# Fitting a helical minibinder to a Fulvivirga DUF4255 protein

The site on this DUF4255 domain-containing protein from Fulvivirga poses a mixed chemical problem. A helical stretch rich in carboxylates, amides and hydroxyls lies beside loops that expose prolines, small nonpolar groups and bare backbone. A binder has to cover both without stranding polar groups that water would otherwise satisfy. Every structure and binding outcome here is computed, and none is measured.

Target sequence: MYIEREIYSAIEQRITDNSNWLLTNGAKPVADYQWYNKQYEEQENDLPFTRPAVFLEMSDIAWEHHTAFSRKGILRIALHIVQDLYVDGRRESPQNDDFKIQLDYPYLINELFDSWKGAGTCFKRMVLIGTRTDHDNNNLMAHVFTYSAEVVSKKSNNAPS

Starting binder, 94 residues: HDEERRRARYSELVIAMRTPFRRLRYGEGSEEEREEDREAVIRQVREVLRADAAAPGSDANHRAALRALLEIYLEQNHPAERRLARRALAVIDS

The binder's first helix runs along the target from E12 to S19, then reaches target D32, P48 and T50. Its third helix lies across target S19, N20, L23, P29 and A31. Each trial is compared with the reference, the best design so far, and all substitutions are in the binder.

## Trial 1: I15R, L69F and E81Q

As a result of I15R, L69F and E81Q, predicted affinity falls sharply. In the reference, I15 rests against target E12 and L69 against target A31, while E81 has no stable contact. The variant cannot be placed reliably on the target, and no single substitution can be blamed.

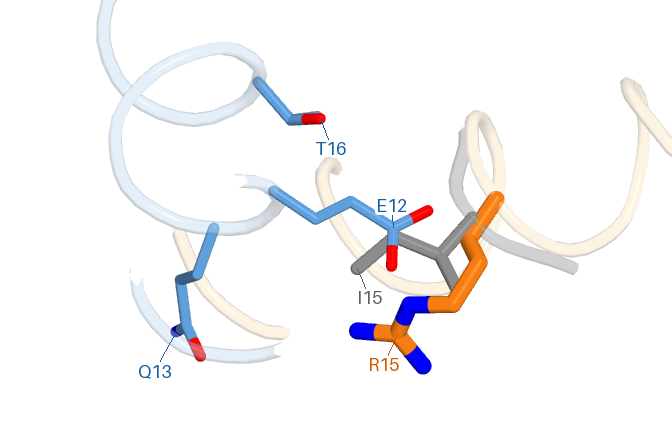
I15R near target E12, Q13 and T16, with the old side chain gray, the new one orange and target residues blue. Only one of the repeated predictions is pictured each time, with dashes for its possible hydrogen bonds; the description keeps to bonds found in a majority of the models.

## Trial 2: H62V

In the presence of H62V, modelled binding is diminished. H62, in the third helix, only grazes target N20, yet with valine the binding mode becomes uncertain. That light contact hardly explains the loss, though β-branched valine may sit less comfortably in a helix.

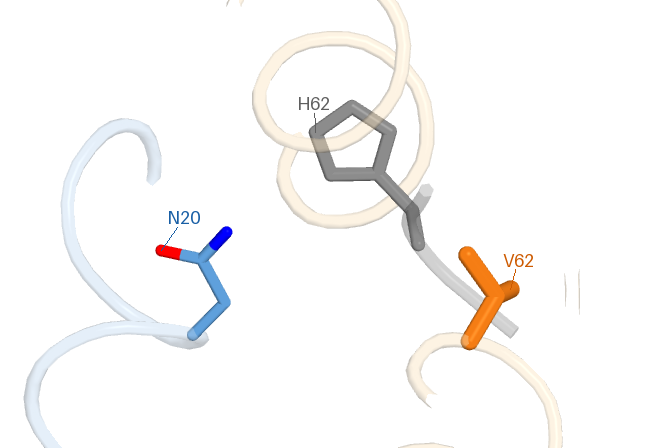
H62V beside target N20.

## Trial 3: R7Q, R18M and V91L

Predicted binding after R7Q, R18M and V91L is greatly reduced. R7 lies against target D17, R18 forms a salt bridge with target E12, and V91 makes no steady contact. The variant removes positive charge facing both carboxylates and has no dependable placement, but the individual effects cannot be separated.

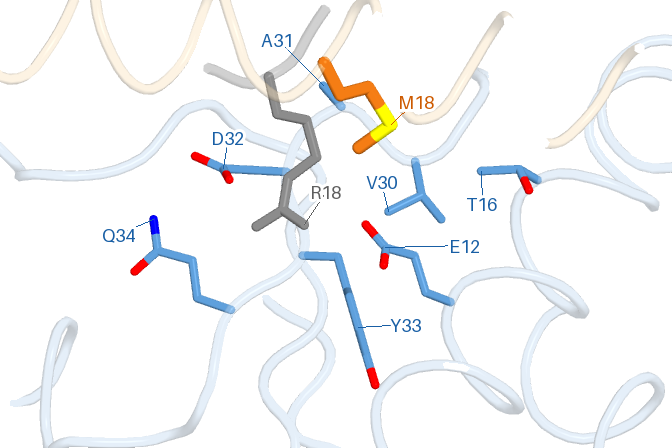
R18M with target E12, T16 and V30 through Q34.

## Trial 4: Y10M, Y26F and I72Y

In the Y10M, Y26F, I72Y variant, the computed interaction is much weaker. Binder Y10 touches target S19, Y26 hydrogen-bonds to the backbone of target P48, and I72 covers target P29 and A31. No convincing complex emerges. Losing the Y26 hydroxyl and crowding position 72 are both plausible causes.

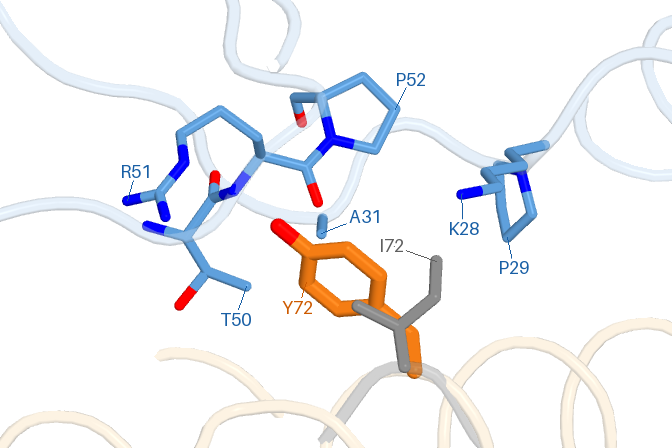
I72Y, laid onto the earlier design's pose, with target K28, P29, A31, T50, R51 and P52.

## Trial 5: R18L, Y26W and L69D

Together, R18L, Y26W and L69D strongly weaken predicted affinity. They remove the salt bridge to target E12, replace the phenol that binds target P48, and put a carboxylate where leucine met target A31. Burying that charge could be costly, but with no reliable bound geometry this remains a guess.

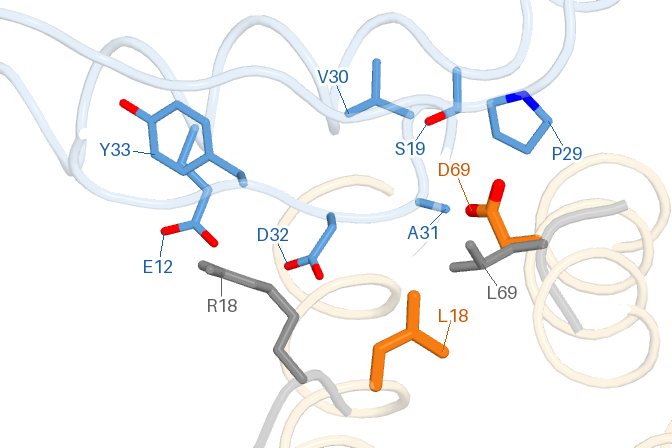
R18L and L69D, laid onto the earlier design's pose, with target E12, S19 and P29 through Y33.

## Trial 6: R18M

On its own, R18M is predicted to be affinity-enhancing. Position 18 gives up its salt bridge with target E12, and the methionine settles against target A31. Binder S11 also gains a hydrogen bond to the backbone of target D17. An exposed salt bridge often earns little after desolvation, and a flexible nonpolar chain may let the helix seat better. The loss in trial 3 therefore probably involves the other substitutions. R18M enters the reference.

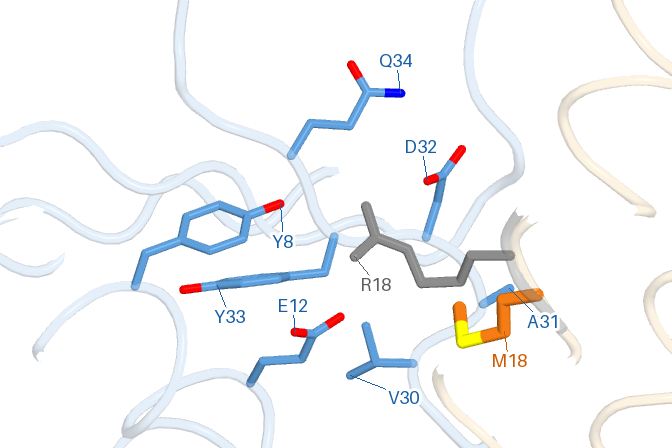
R18M with target Y8, E12 and V30 through Q34.

## Trial 7: I15R

As a result of I15R, predicted affinity increases. Isoleucine touches target E12 and T16; arginine keeps these contacts, extends to Q13 and hydrogen-bonds to T16. Binder R7 gains hydrogen bonds to target N18 and the D17 backbone, and S11 gains one to T16, although M18 loses its packing against target A31. A long side chain with a polar tip seems to suit this polar helix, even without a salt bridge. The reference now carries I15R and R18M.

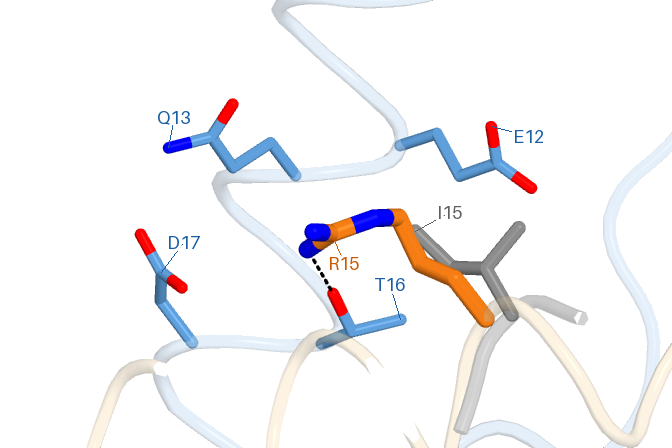
I15R against target E12, Q13, T16 and D17.

## Trial 8: R7M, Y26S and I72F

With R7M, Y26S and I72F present, modelled binding is severely diminished, and the binder finds no trustworthy position. Methionine cannot reproduce the side-chain hydrogen bonding of R7, serine is probably too short to reach target P48, and phenylalanine changes the shape presented to target K28, P29 and A31. Any of these could matter.

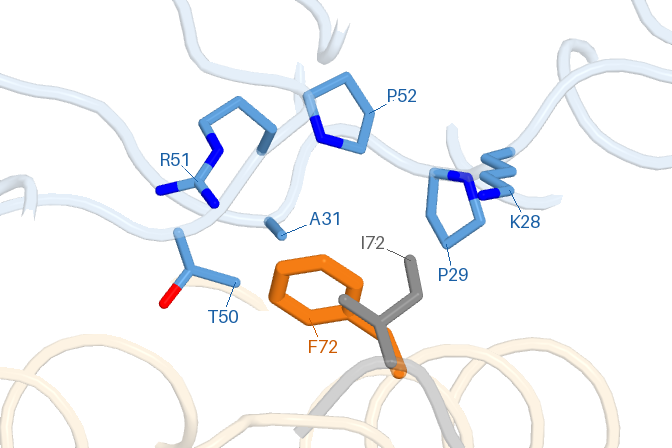
I72F, laid onto the earlier design's pose, with target K28, P29, A31, T50, R51 and P52.

## Trial 9: S11K, M18Q and E81D

Predicted binding after S11K, M18Q and E81D is much reduced. K11 forms a salt bridge with target D17 but gives up serine's hydrogen bonds to T16 and the D17 backbone. Binder R7 and R15 lose their hydrogen bonds to target N18 and T16, respectively. Q18 only skims the target, as M18 did, and D81 loses a marginal approach to target T50. New contacts appear at target N20 and R51, but apparently do not compensate. Disruption around position 11 is a reasonable explanation, though it is not isolated.

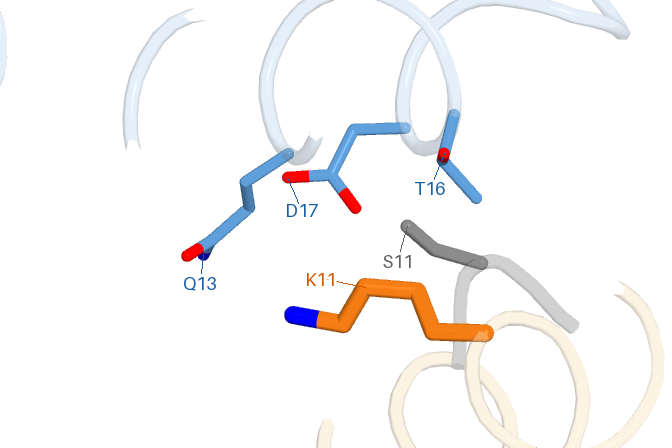
S11K near target Q13, T16 and D17.

## Trial 10: L69F

In the L69F variant, the computed interaction is greatly weakened. Leucine fits against target P29 and A31, whereas phenylalanine leaves the binding mode unresolved. Both are hydrophobic, so the rigid, larger ring is the likely problem. This substitution may also account for the loss in trial 1.

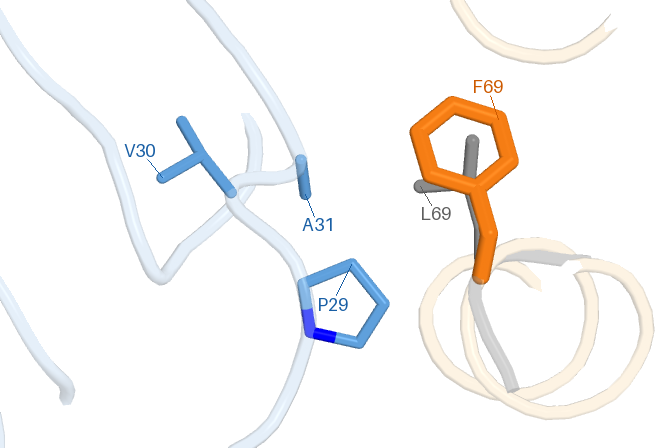
L69F beside target P29, V30 and A31.

## Trial 11: R15I, Y26L and Q76E

The combination of R15I, Y26L and Q76E sharply lowers predicted affinity, leaving no credible placement. It undoes the favorable arginine at 15, removes the hydroxyl serving target P48, and charges the binder loop residue that touches target T50. Trial 7 implicates the reversion, but the others may contribute.

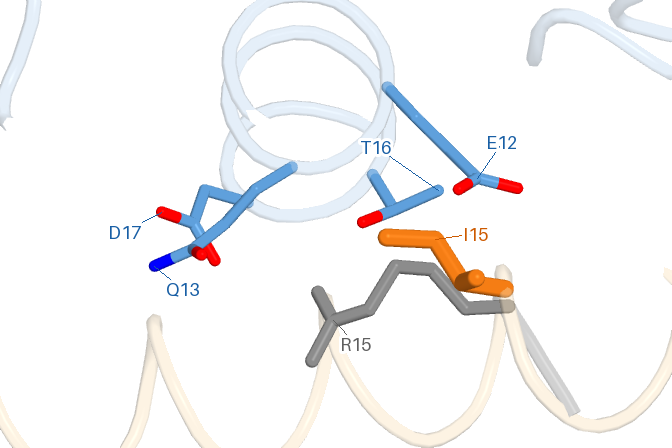
R15I, laid onto the earlier design's pose, with target E12, Q13, T16 and D17.

## Trial 12: R23K, V45T and N61S

R23K, V45T and N61S are jointly predicted to be affinity-enhancing. Binder positions 23 and 45 have no steady target contact before or after. N61 only brushes target N20 and T24, whereas S61 hydrogen-bonds to N20. Binder H62 now packs against target N20, and A68 against target L23. The shorter serine may let the third helix sit closer, though it cannot be given sole credit. All three substitutions join the reference.

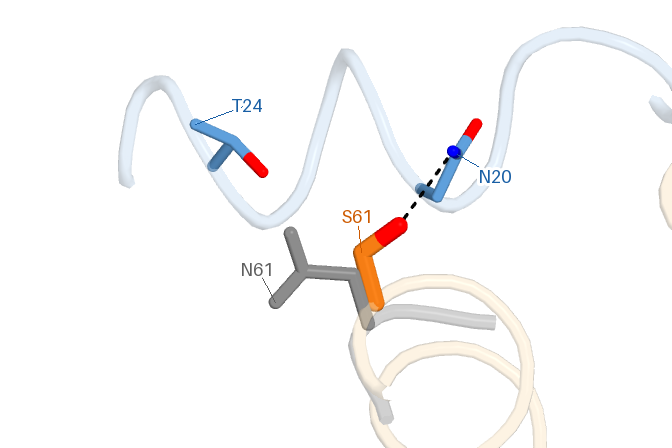
N61S near target N20 and T24.

## Trial 13: R7Q, L66F and L69F

As a result of R7Q, L66F and L69F, predicted affinity drops steeply, and the complex is poorly defined. R7 engages target D17 and N18, L66 has no stable contact, and L69 meets target A31. L69F was already damaging alone, so this says little about the other two.

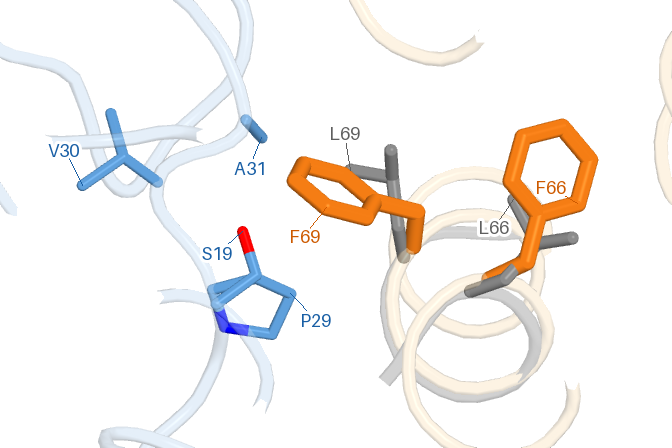
L69F and L66F with target S19, P29, V30 and A31.

## Trial 14: S11N, A65M and Q76R

In the presence of S11N, A65M and Q76R, modelled binding is far weaker, with no reliable docking. Each enlarges an interface residue: S11 against target T16 and D17, A65 against target S19 and N20, and Q76 against target T50. Crowding is plausible, but its source cannot be assigned.

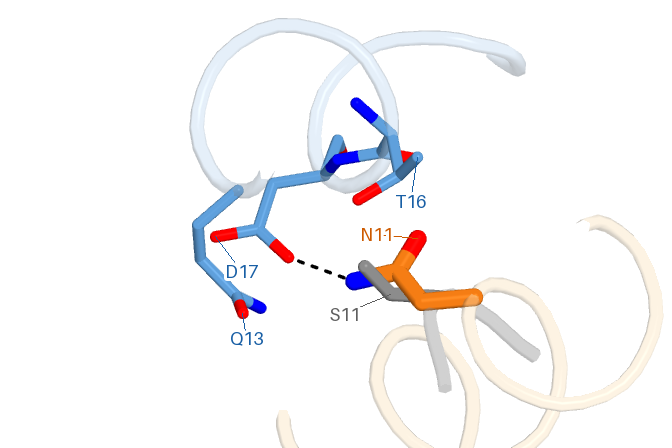
S11N near target Q13, T16 and D17.

## Trial 15: E81L

Predicted binding after E81L is greatly reduced. Glutamate and leucine alike make only glancing contact with target T50 from the fourth helix. Binder L69 gains contact with target P29, while R7 loses its packing against target D17. These small shifts do not explain so large a loss.

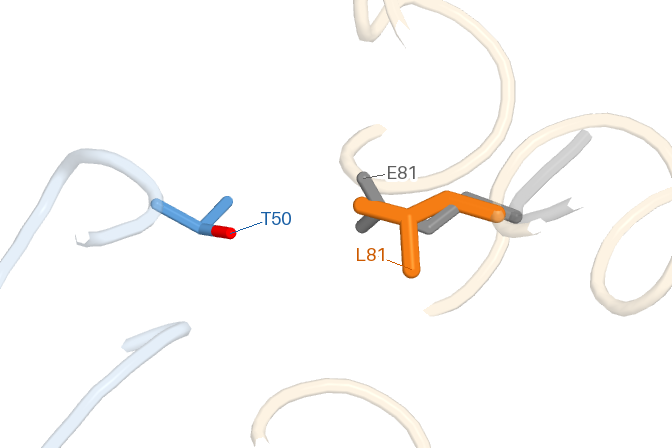
E81L near target T50.

## What this target asks of a binder

The best design is that of trial 12, carrying I15R, R18M, R23K, V45T and N61S. Its interface is confidently modelled, and its predicted binding is far better than that of the start.

Final binder: HDEERRRARYSELVRAMMTPFRKLRYGEGSEEEREEDREAVIRQTREVLRADAAAPGSDASHRAALRALLEIYLEQNHPAERRLARRALAVIDS

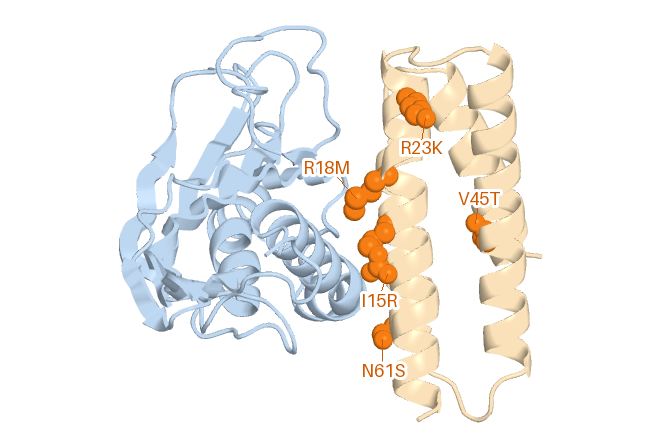
The final complex, with the target pale blue, the binder pale orange and side chains that differ from the start as orange spheres.

Along the target's polar helix, the predictions favor hydrogen bonding from side chains of suitable reach: arginine at binder positions 7 and 15, and a small serine at 11, together covering target E12, Q13, T16, D17 and N18. Binder V14 adds packing against target T16. At 18, methionine is preferred to arginine, while binder R22 pairs with target D32 in the final model.

On the third helix, the favored design has small residues at 61, 65 and 68 and histidine at 62, close to target S19, N20 and L23. Aliphatic L69 and I72 cover target P29 and A31. Binder tyrosines 26 and 73 hydrogen-bond to the backbones of target P48 and A31, respectively, and Q76 rests against target T50.

The clearest things to avoid in these predictions are phenylalanine at 69, valine at 62 and leucine at 81. Changes at 7, 11, 26, 72 and 76 fare badly only in tested combinations, so keeping those residues is prudent rather than proven necessary.